# Shaping a nanobody against a helical face of an ABM domain

A surface that sets small alanines beside long, charged side chains poses a mixed chemical problem: a binder has to come close to the alanines while accommodating charges of both signs. The target, an ABM domain-containing protein from Botryosphaeriaceae, presented such a surface to a nanobody. All structures and binding effects described here were computed, and experiments might show something different.

Target sequence: MSGVTVIAVITPKAEHKAVALEGFSRLAAEVEKNEPDCTVFRIHETEEGEFVIFQQYKTKAAWEAHQNSEYSKKARASSEAAGGLAKEPSVKVFSSTGTAGFGPR

Starting nanobody sequence: QVQLVESGGGLVQAGGSLRLSCGASGTHSPFYGQGWYRQASGKQRELVASITSDGDTYYADSVKGRFTISRDNAKNTVYLQMNSLKPEDTAVYYCKALLFADGRLYSYWGQGTQVTVSS

Residues were numbered sequentially along each chain, not by an antibody scheme. At the start, binder Tyr32 in CDR1 hydrogen-bonded to target Glu70 and lay against Lys73, Lys74 and Ala77. The CDR2 loop met target Lys74, Ser78, Ala81 and Ala82. In CDR3, Lys96 formed a salt bridge with target Glu80, while binder Leu98 and Phe100 rested along the same helix.

## CDR2 and the alanine-rich helix

With Y32A/T52L/D56E, predicted affinity rose above that of the starting design. Binder Ala32 gave up the tyrosine's contacts and only grazed target Ala77. Leu52, however, covered target Lys74, Ala77, Ser78 and Ala81, where threonine had met only Ser78, and binder Glu56 gained a salt bridge to target Lys74. These gains may have outweighed the loss of the ring. All three mutations were carried forward.

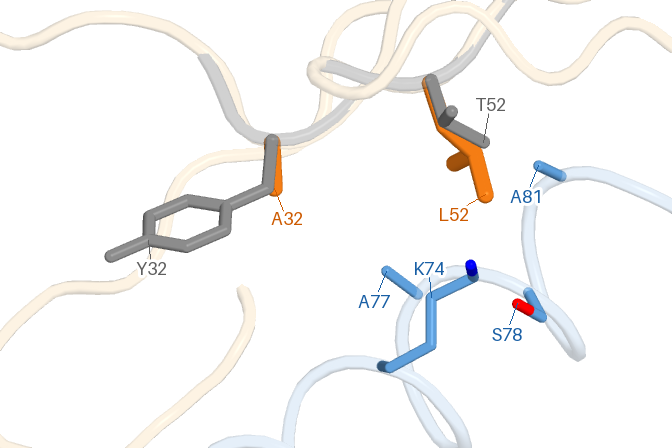
T52L and Y32A near target Lys74, Ala77, Ser78 and Ala81, with the old binder laid onto the new pose, old side chains gray, new ones orange and target residues blue. These views use one predicted model apiece and draw its polar contacts as dashes; the text goes by what most predictions agree on, which may be fewer bonds.

Adding Y58F/S107R gave a better predicted binder, and both mutations were kept. Binder Phe58 covered target Ala81 and Ala82, as the tyrosine had. Ser107 had scarcely reached target Glu80 and Glu88, whereas arginine lay against both and formed a salt bridge with Glu80. That pairing offered a plausible explanation, although neither mutation was tested alone.

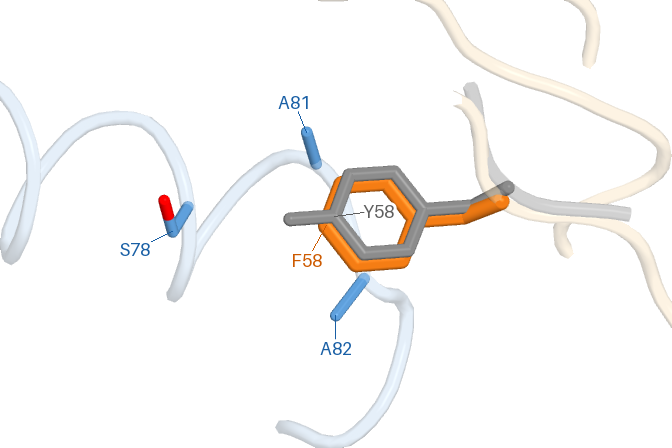
Y58F beside target Ser78, Ala81 and Ala82.

## CDR3 around target Lys73 and Arg76

The L98A/D102G/L105W design was a far poorer predicted binder and was set aside. Binder Ala98 still touched target Glu80, and Gly102 lost a marginal contact with target Asn68. Trp105 met target Lys73, Arg76 and Ala77, where leucine had met Arg76 and Glu80. Farther away, binder Ser50 lost its hydrogen bond to the backbone of target Ala81, and binder Tyr37 bonded there instead, suggesting an unfavorable shift in how the nanobody sat.

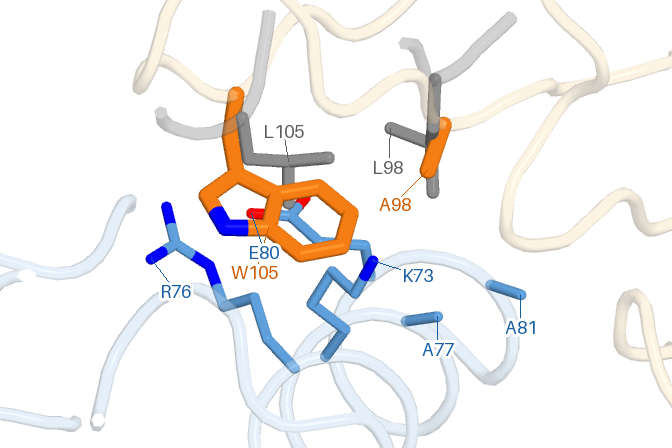
L105W and L98A with target Lys73, Arg76, Ala77, Glu80 and Ala81.

F100D/D102G left predicted affinity about level and was not adopted. Binder Phe100 had rested against target Lys73, Arg76 and Ala77, while aspartate formed a salt bridge with Arg76. Binder residue 102 remained peripheral. The new ion pair may have roughly repaid the lost aromatic contact.

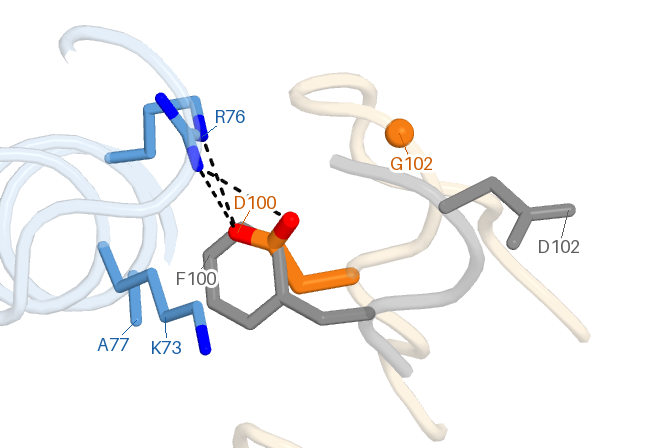
F100D and D102G with target Lys73, Arg76 and Ala77.

For G33V/F100Y/G103L/L105W, predicted affinity was higher, and this became the best design so far. Binder Val33 added nonpolar contact with target Ala77 and Ala81. Tyr100 stayed against target Lys73 but exchanged contact with Arg76 and Ala77 for hydrogen bonds to Asn68 and the Gln67 backbone. Binder Leu103 reached target Glu64 and Gln67, replacing the glycine's backbone hydrogen bond to Arg76, and binder Trp105 covered target Lys73 and Arg76. L105W had now appeared in both a loss and a gain, showing how little a combined result says about one mutation.

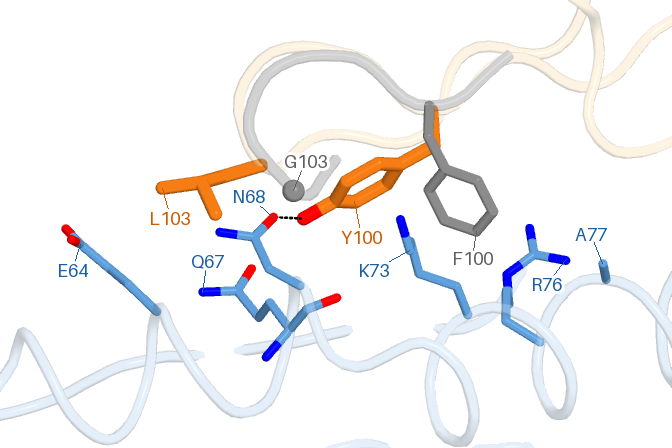
F100Y and G103L among target Glu64, Gln67, Asn68, Lys73, Arg76 and Ala77.

## Charged residues along the helix

After E56K/L98N/L103I, predicted affinity fell, and the mutations were dropped. Reversing the charge at binder position 56 removed its salt bridge to target Lys74. Asn98 hydrogen-bonded to target Glu80 but lacked the leucine's contact with Arg76. Because Ile103 still met target Glu64 and Gln67, the other two mutations seemed the likelier causes.

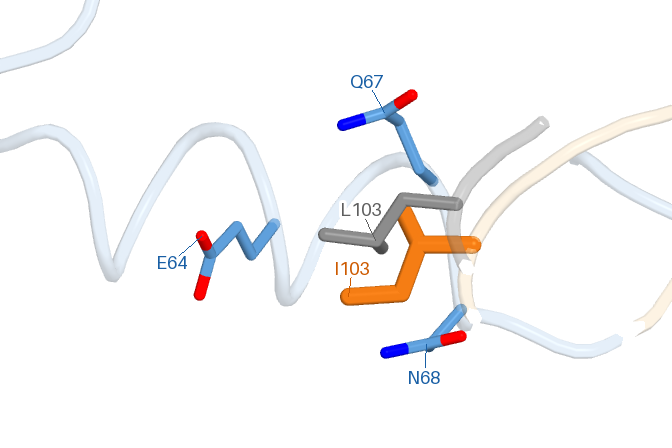
L103I beside target Glu64, Gln67 and Asn68.

L52R/F58L/R107E produced a much poorer predicted binder and was discarded. Binder Arg52 hydrogen-bonded to target Ser78 but brought positive charge near Lys74, which lost its salt bridge to binder Glu56. Leu58 retained target Ala82 but not Ala81. Glu107 paired with target Arg76, yet sat near Glu80 and Glu88, the arginine's former partners. Repulsion in both regions probably contributed.

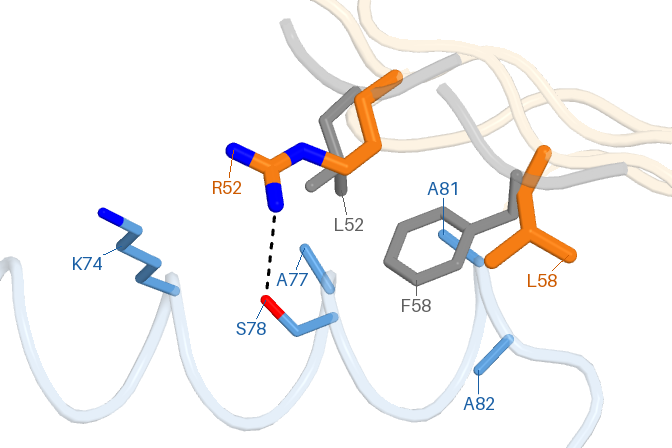
L52R and F58L with target Lys74, Ala77, Ser78, Ala81 and Ala82.

With A32D/L98A/Y100F/R107S, predicted affinity was far lower than for the best design so far. Binder Asp32, like alanine, hardly reached the target. Phe100 lacked the hydroxyl for bonding to target Gln67 and Asn68, while binder Ala98 and Ser107 only brushed target Glu80. Nonpolar contact, hydrogen bonds and salt bridges disappeared together, so their separate costs were unknown.

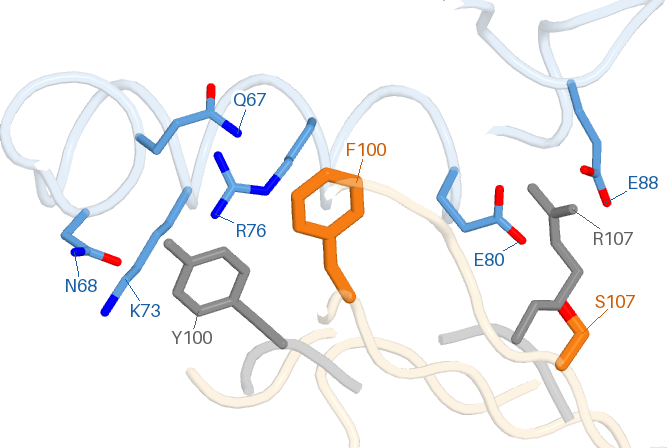
Y100F and R107S with target Gln67, Asn68, Lys73, Arg76, Glu80 and Glu88.

## The helix end at target Ala81 and Ala82

F58H made no appreciable difference to predicted affinity, and phenylalanine was retained. Histidine covered target Ala81 and Ala82 in the same way, suggesting that a flat ring sufficed even when more polar.

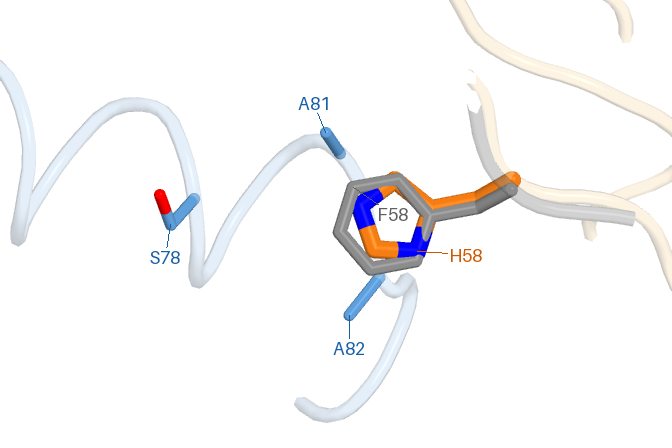
F58H beside target Ser78, Ala81 and Ala82.

On introducing A32L/S50E, predicted affinity fell sharply, and neither mutation was kept. Binder Leu32 gained contact with target Lys73 and Ala77. Glu50 hydrogen-bonded to the target backbone at Ala82, where serine had bonded at Ala81. Binder Val33 and Leu52 both lost contact with target Ala81, and Leu52 also with Ala77, so the larger side chains may have wedged apart a close fit.

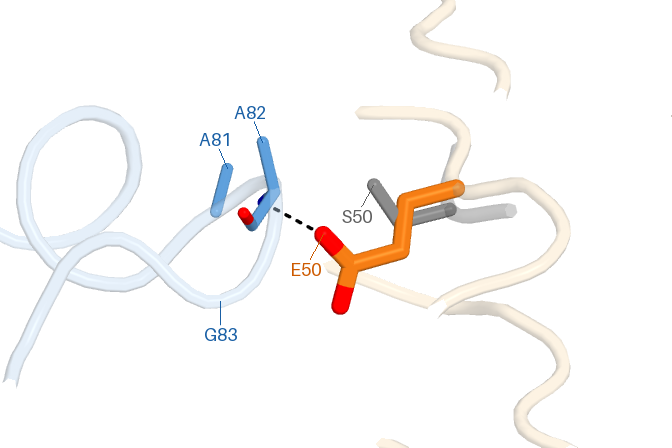
S50E near target Ala81, Ala82 and Gly83.

The S50G/D54S design was a far poorer predicted binder and was not pursued. Binder Gly50 lost the hydrogen bond to the backbone of target Ala81, and Ser54 lost the aspartate's salt bridge to target Lys74. Either loss could have mattered, as could the added flexibility of glycine.

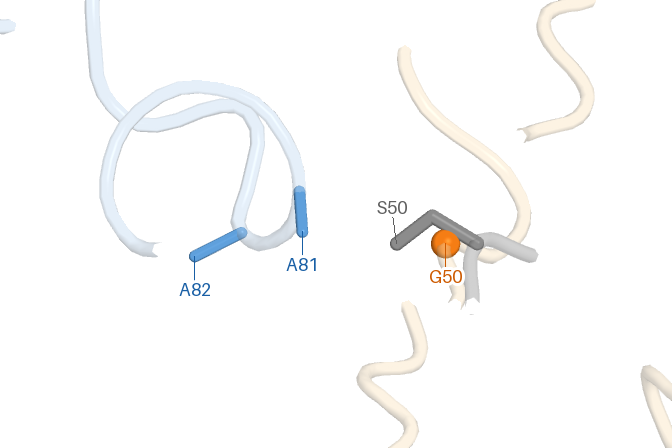
S50G near target Ala81 and Ala82.

## The edges and center of the site

With L103K, predicted affinity was lower, so leucine stayed. The lysine formed a salt bridge with target Glu64 but lost the contact with Gln67. An exposed ion pair competes with water and may have been worth less than the leucine's nonpolar contact.

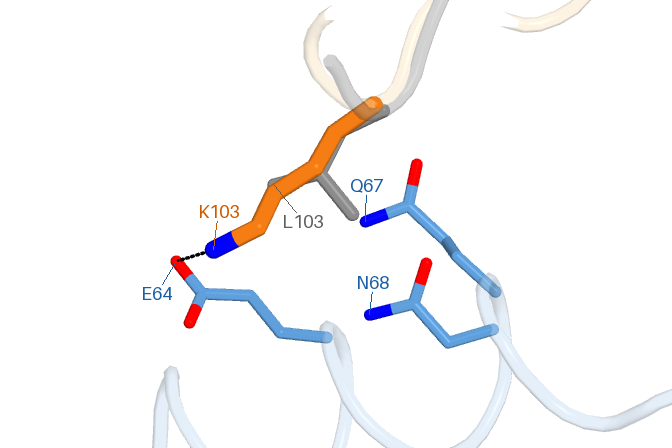
L103K beside target Glu64, Gln67 and Asn68.

L52I gave a comparable predicted binder and was not carried forward. Isoleucine maintained contact with target Ala77, Ser78 and Ala81 but not Lys74, implying that the leucine's contact with that lysine was dispensable.

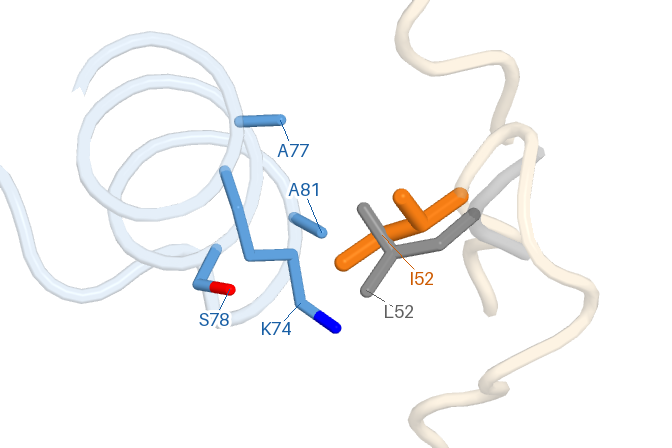
L52I with target Lys74, Ala77, Ser78 and Ala81.

L103Q lowered predicted affinity and was set aside. Glutamine, like lysine, touched target Glu64 but no longer Gln67. Together, these single mutations suggested that binder position 103 favored a nonpolar side chain despite its polar neighbors, whose methylene groups can offer a nonpolar surface.

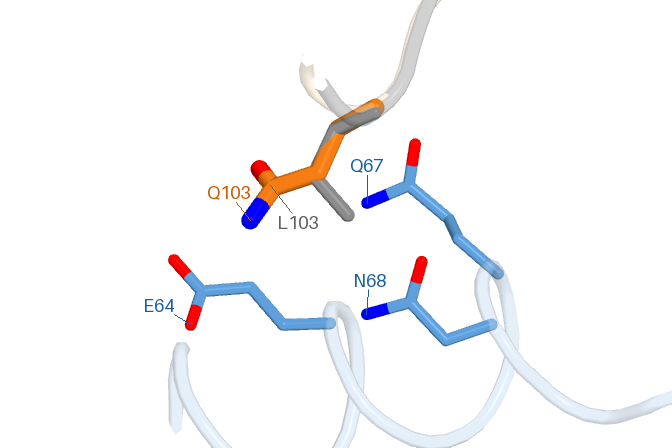
L103Q beside target Glu64, Gln67 and Asn68.

After R107Y, predicted affinity was essentially unchanged, and arginine remained. Binder Arg107 had formed salt bridges with target Glu80 and Glu88 while lying near the like-charged Arg76. Tyrosine hydrogen-bonded to target Arg76 and Glu80 instead. Those bonds and the relief of repulsion may have offset the lost ion pairs.

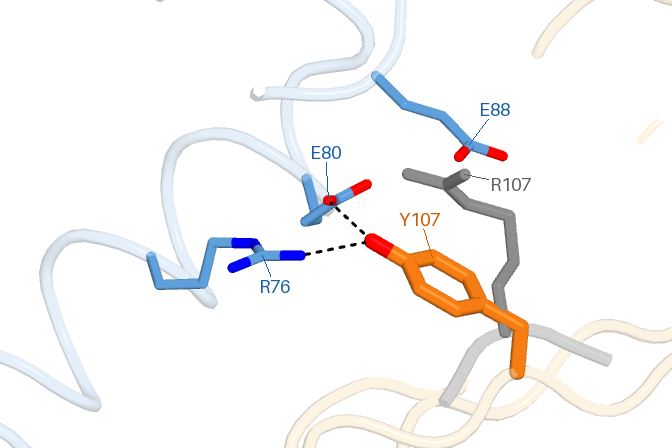
R107Y among target Arg76, Glu80 and Glu88.

L52A/L98I/Y100I/R107L yielded a poorer predicted binder, which was discarded. The nanobody was modelled in a different orientation, with Ile100 against target Val19, Glu22 and Arg26, Ile98 against target His16, and Leu107 against target Ala82. Binder Ala52 only skimmed target Ala18. Replacing several contact residues at once probably undermined the original arrangement, and the new contacts said little about individual positions.

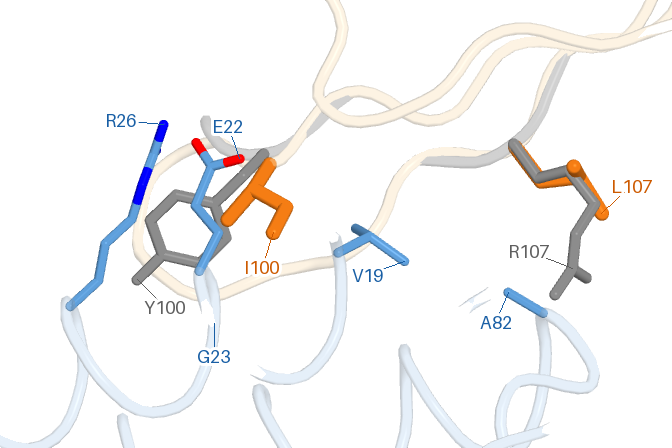
Y100I and R107L with target Val19, Glu22, Gly23, Arg26 and Ala82, the old binder laid onto the new pose.

With Y100M alone, predicted affinity fell, and tyrosine was retained. Methionine preserved contact with target Lys73 but not the hydrogen bonds to Asn68 and the Gln67 backbone. This supported a role for the tyrosine's hydroxyl, although the ring was removed along with it.

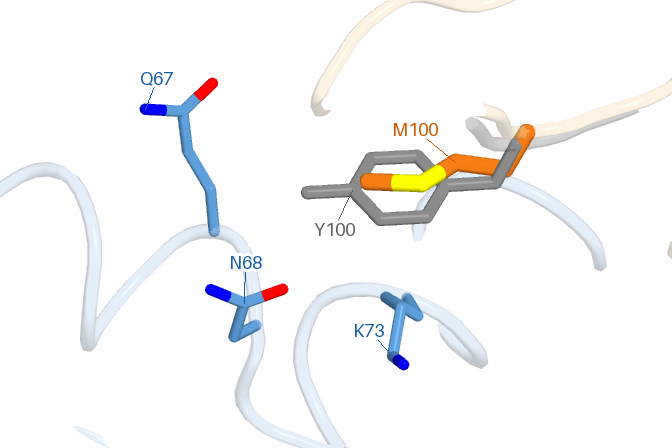
Y100M near target Gln67, Asn68 and Lys73.

The L52E design roughly matched the best design so far in predicted affinity and did not replace it. Glutamate gave up contact with target Ala77 but formed a salt bridge with Lys74, hydrogen-bonded to Ser78 and still touched Ala81. Suitably placed polar interactions apparently could stand in for some of the leucine's nonpolar contact.

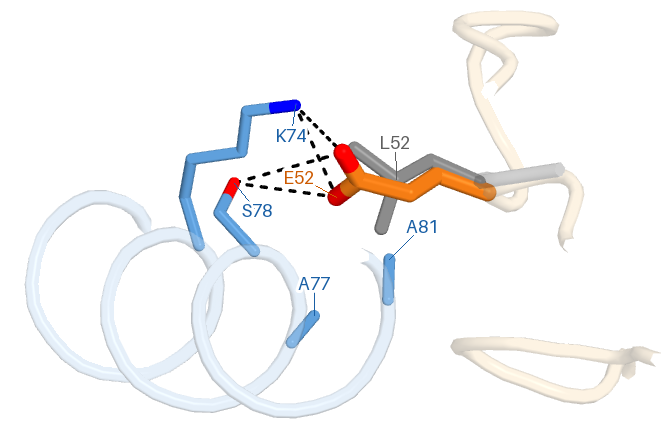
L52E with target Lys74, Ala77, Ser78 and Ala81.

L98F gave a better predicted binder and was kept. Phenylalanine lay against target Arg76 and Glu80, just as leucine had, and binder Lys96 fitted less closely against Glu80 while keeping its salt bridge. The contacts therefore did not explain the gain, though a broad ring might cover those long target side chains more fully.

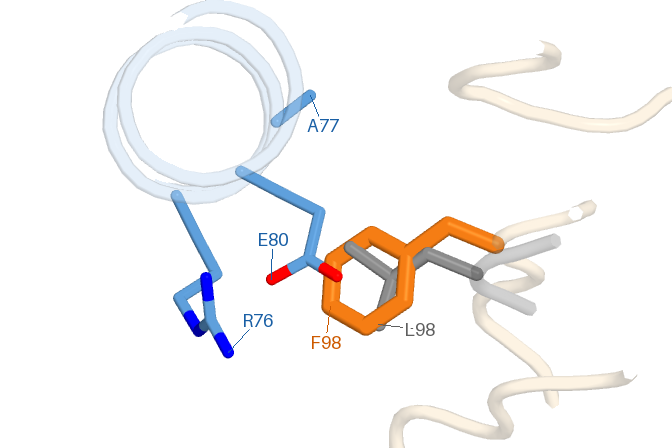
L98F beside target Arg76, Ala77 and Glu80.

## The interface as a whole

The best design overall carried Y32A/G33V/T52L/D56E/Y58F/L98F/F100Y/G103L/L105W/S107R. It was a far better predicted binder than the starting nanobody, and its interface was modelled with confidence.

Final nanobody sequence: QVQLVESGGGLVQAGGSLRLSCGASGTHSPFAVQGWYRQASGKQRELVASILSDGETFYADSVKGRFTISRDNAKNTVYLQMNSLKPEDTAVYYCKAFLYADLRWYRYWGQGTQVTVSS

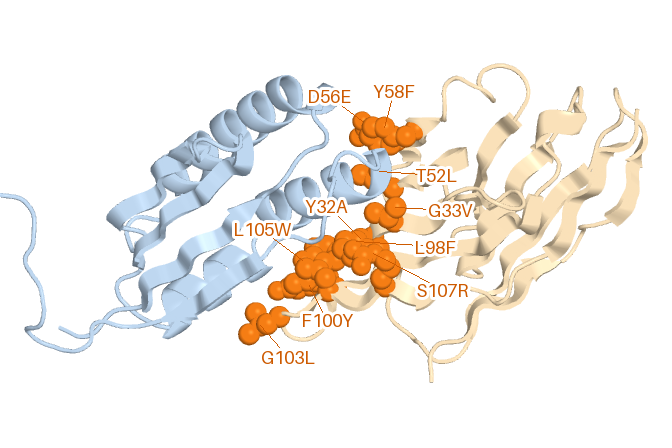
The whole final complex, with the target pale blue, the binder pale orange and side chains that differ from the start shown as orange spheres.

The predictions favored a close fit over target Ala77, Ala81 and Ala82, supplied by binder Val33, Leu52 and a ring at position 58, with the small Ser50 bonding to the target backbone. Position 52 also accepted isoleucine or glutamate. Around this patch, the favored designs matched charges: binder Asp54 and Glu56 faced target Lys74, and binder Lys96 and Arg107 faced target Glu80, with a hydrogen-bonding tyrosine serving about equally at 107.

Elsewhere in CDR3, the predictions favored phenylalanine at 98, tyrosine at 100 and leucine at 103, each supported by single mutations, alongside Trp105 over target Lys73 and Arg76. They disfavored lysine or glutamine at 103 and methionine at 100. On the less direct evidence of combined mutations, they also argued against positive charge near target Lys74, negative charge near target Glu80 and Glu88, shrinking binder residue 98, and replacing binder Ser50 with glycine or glutamate.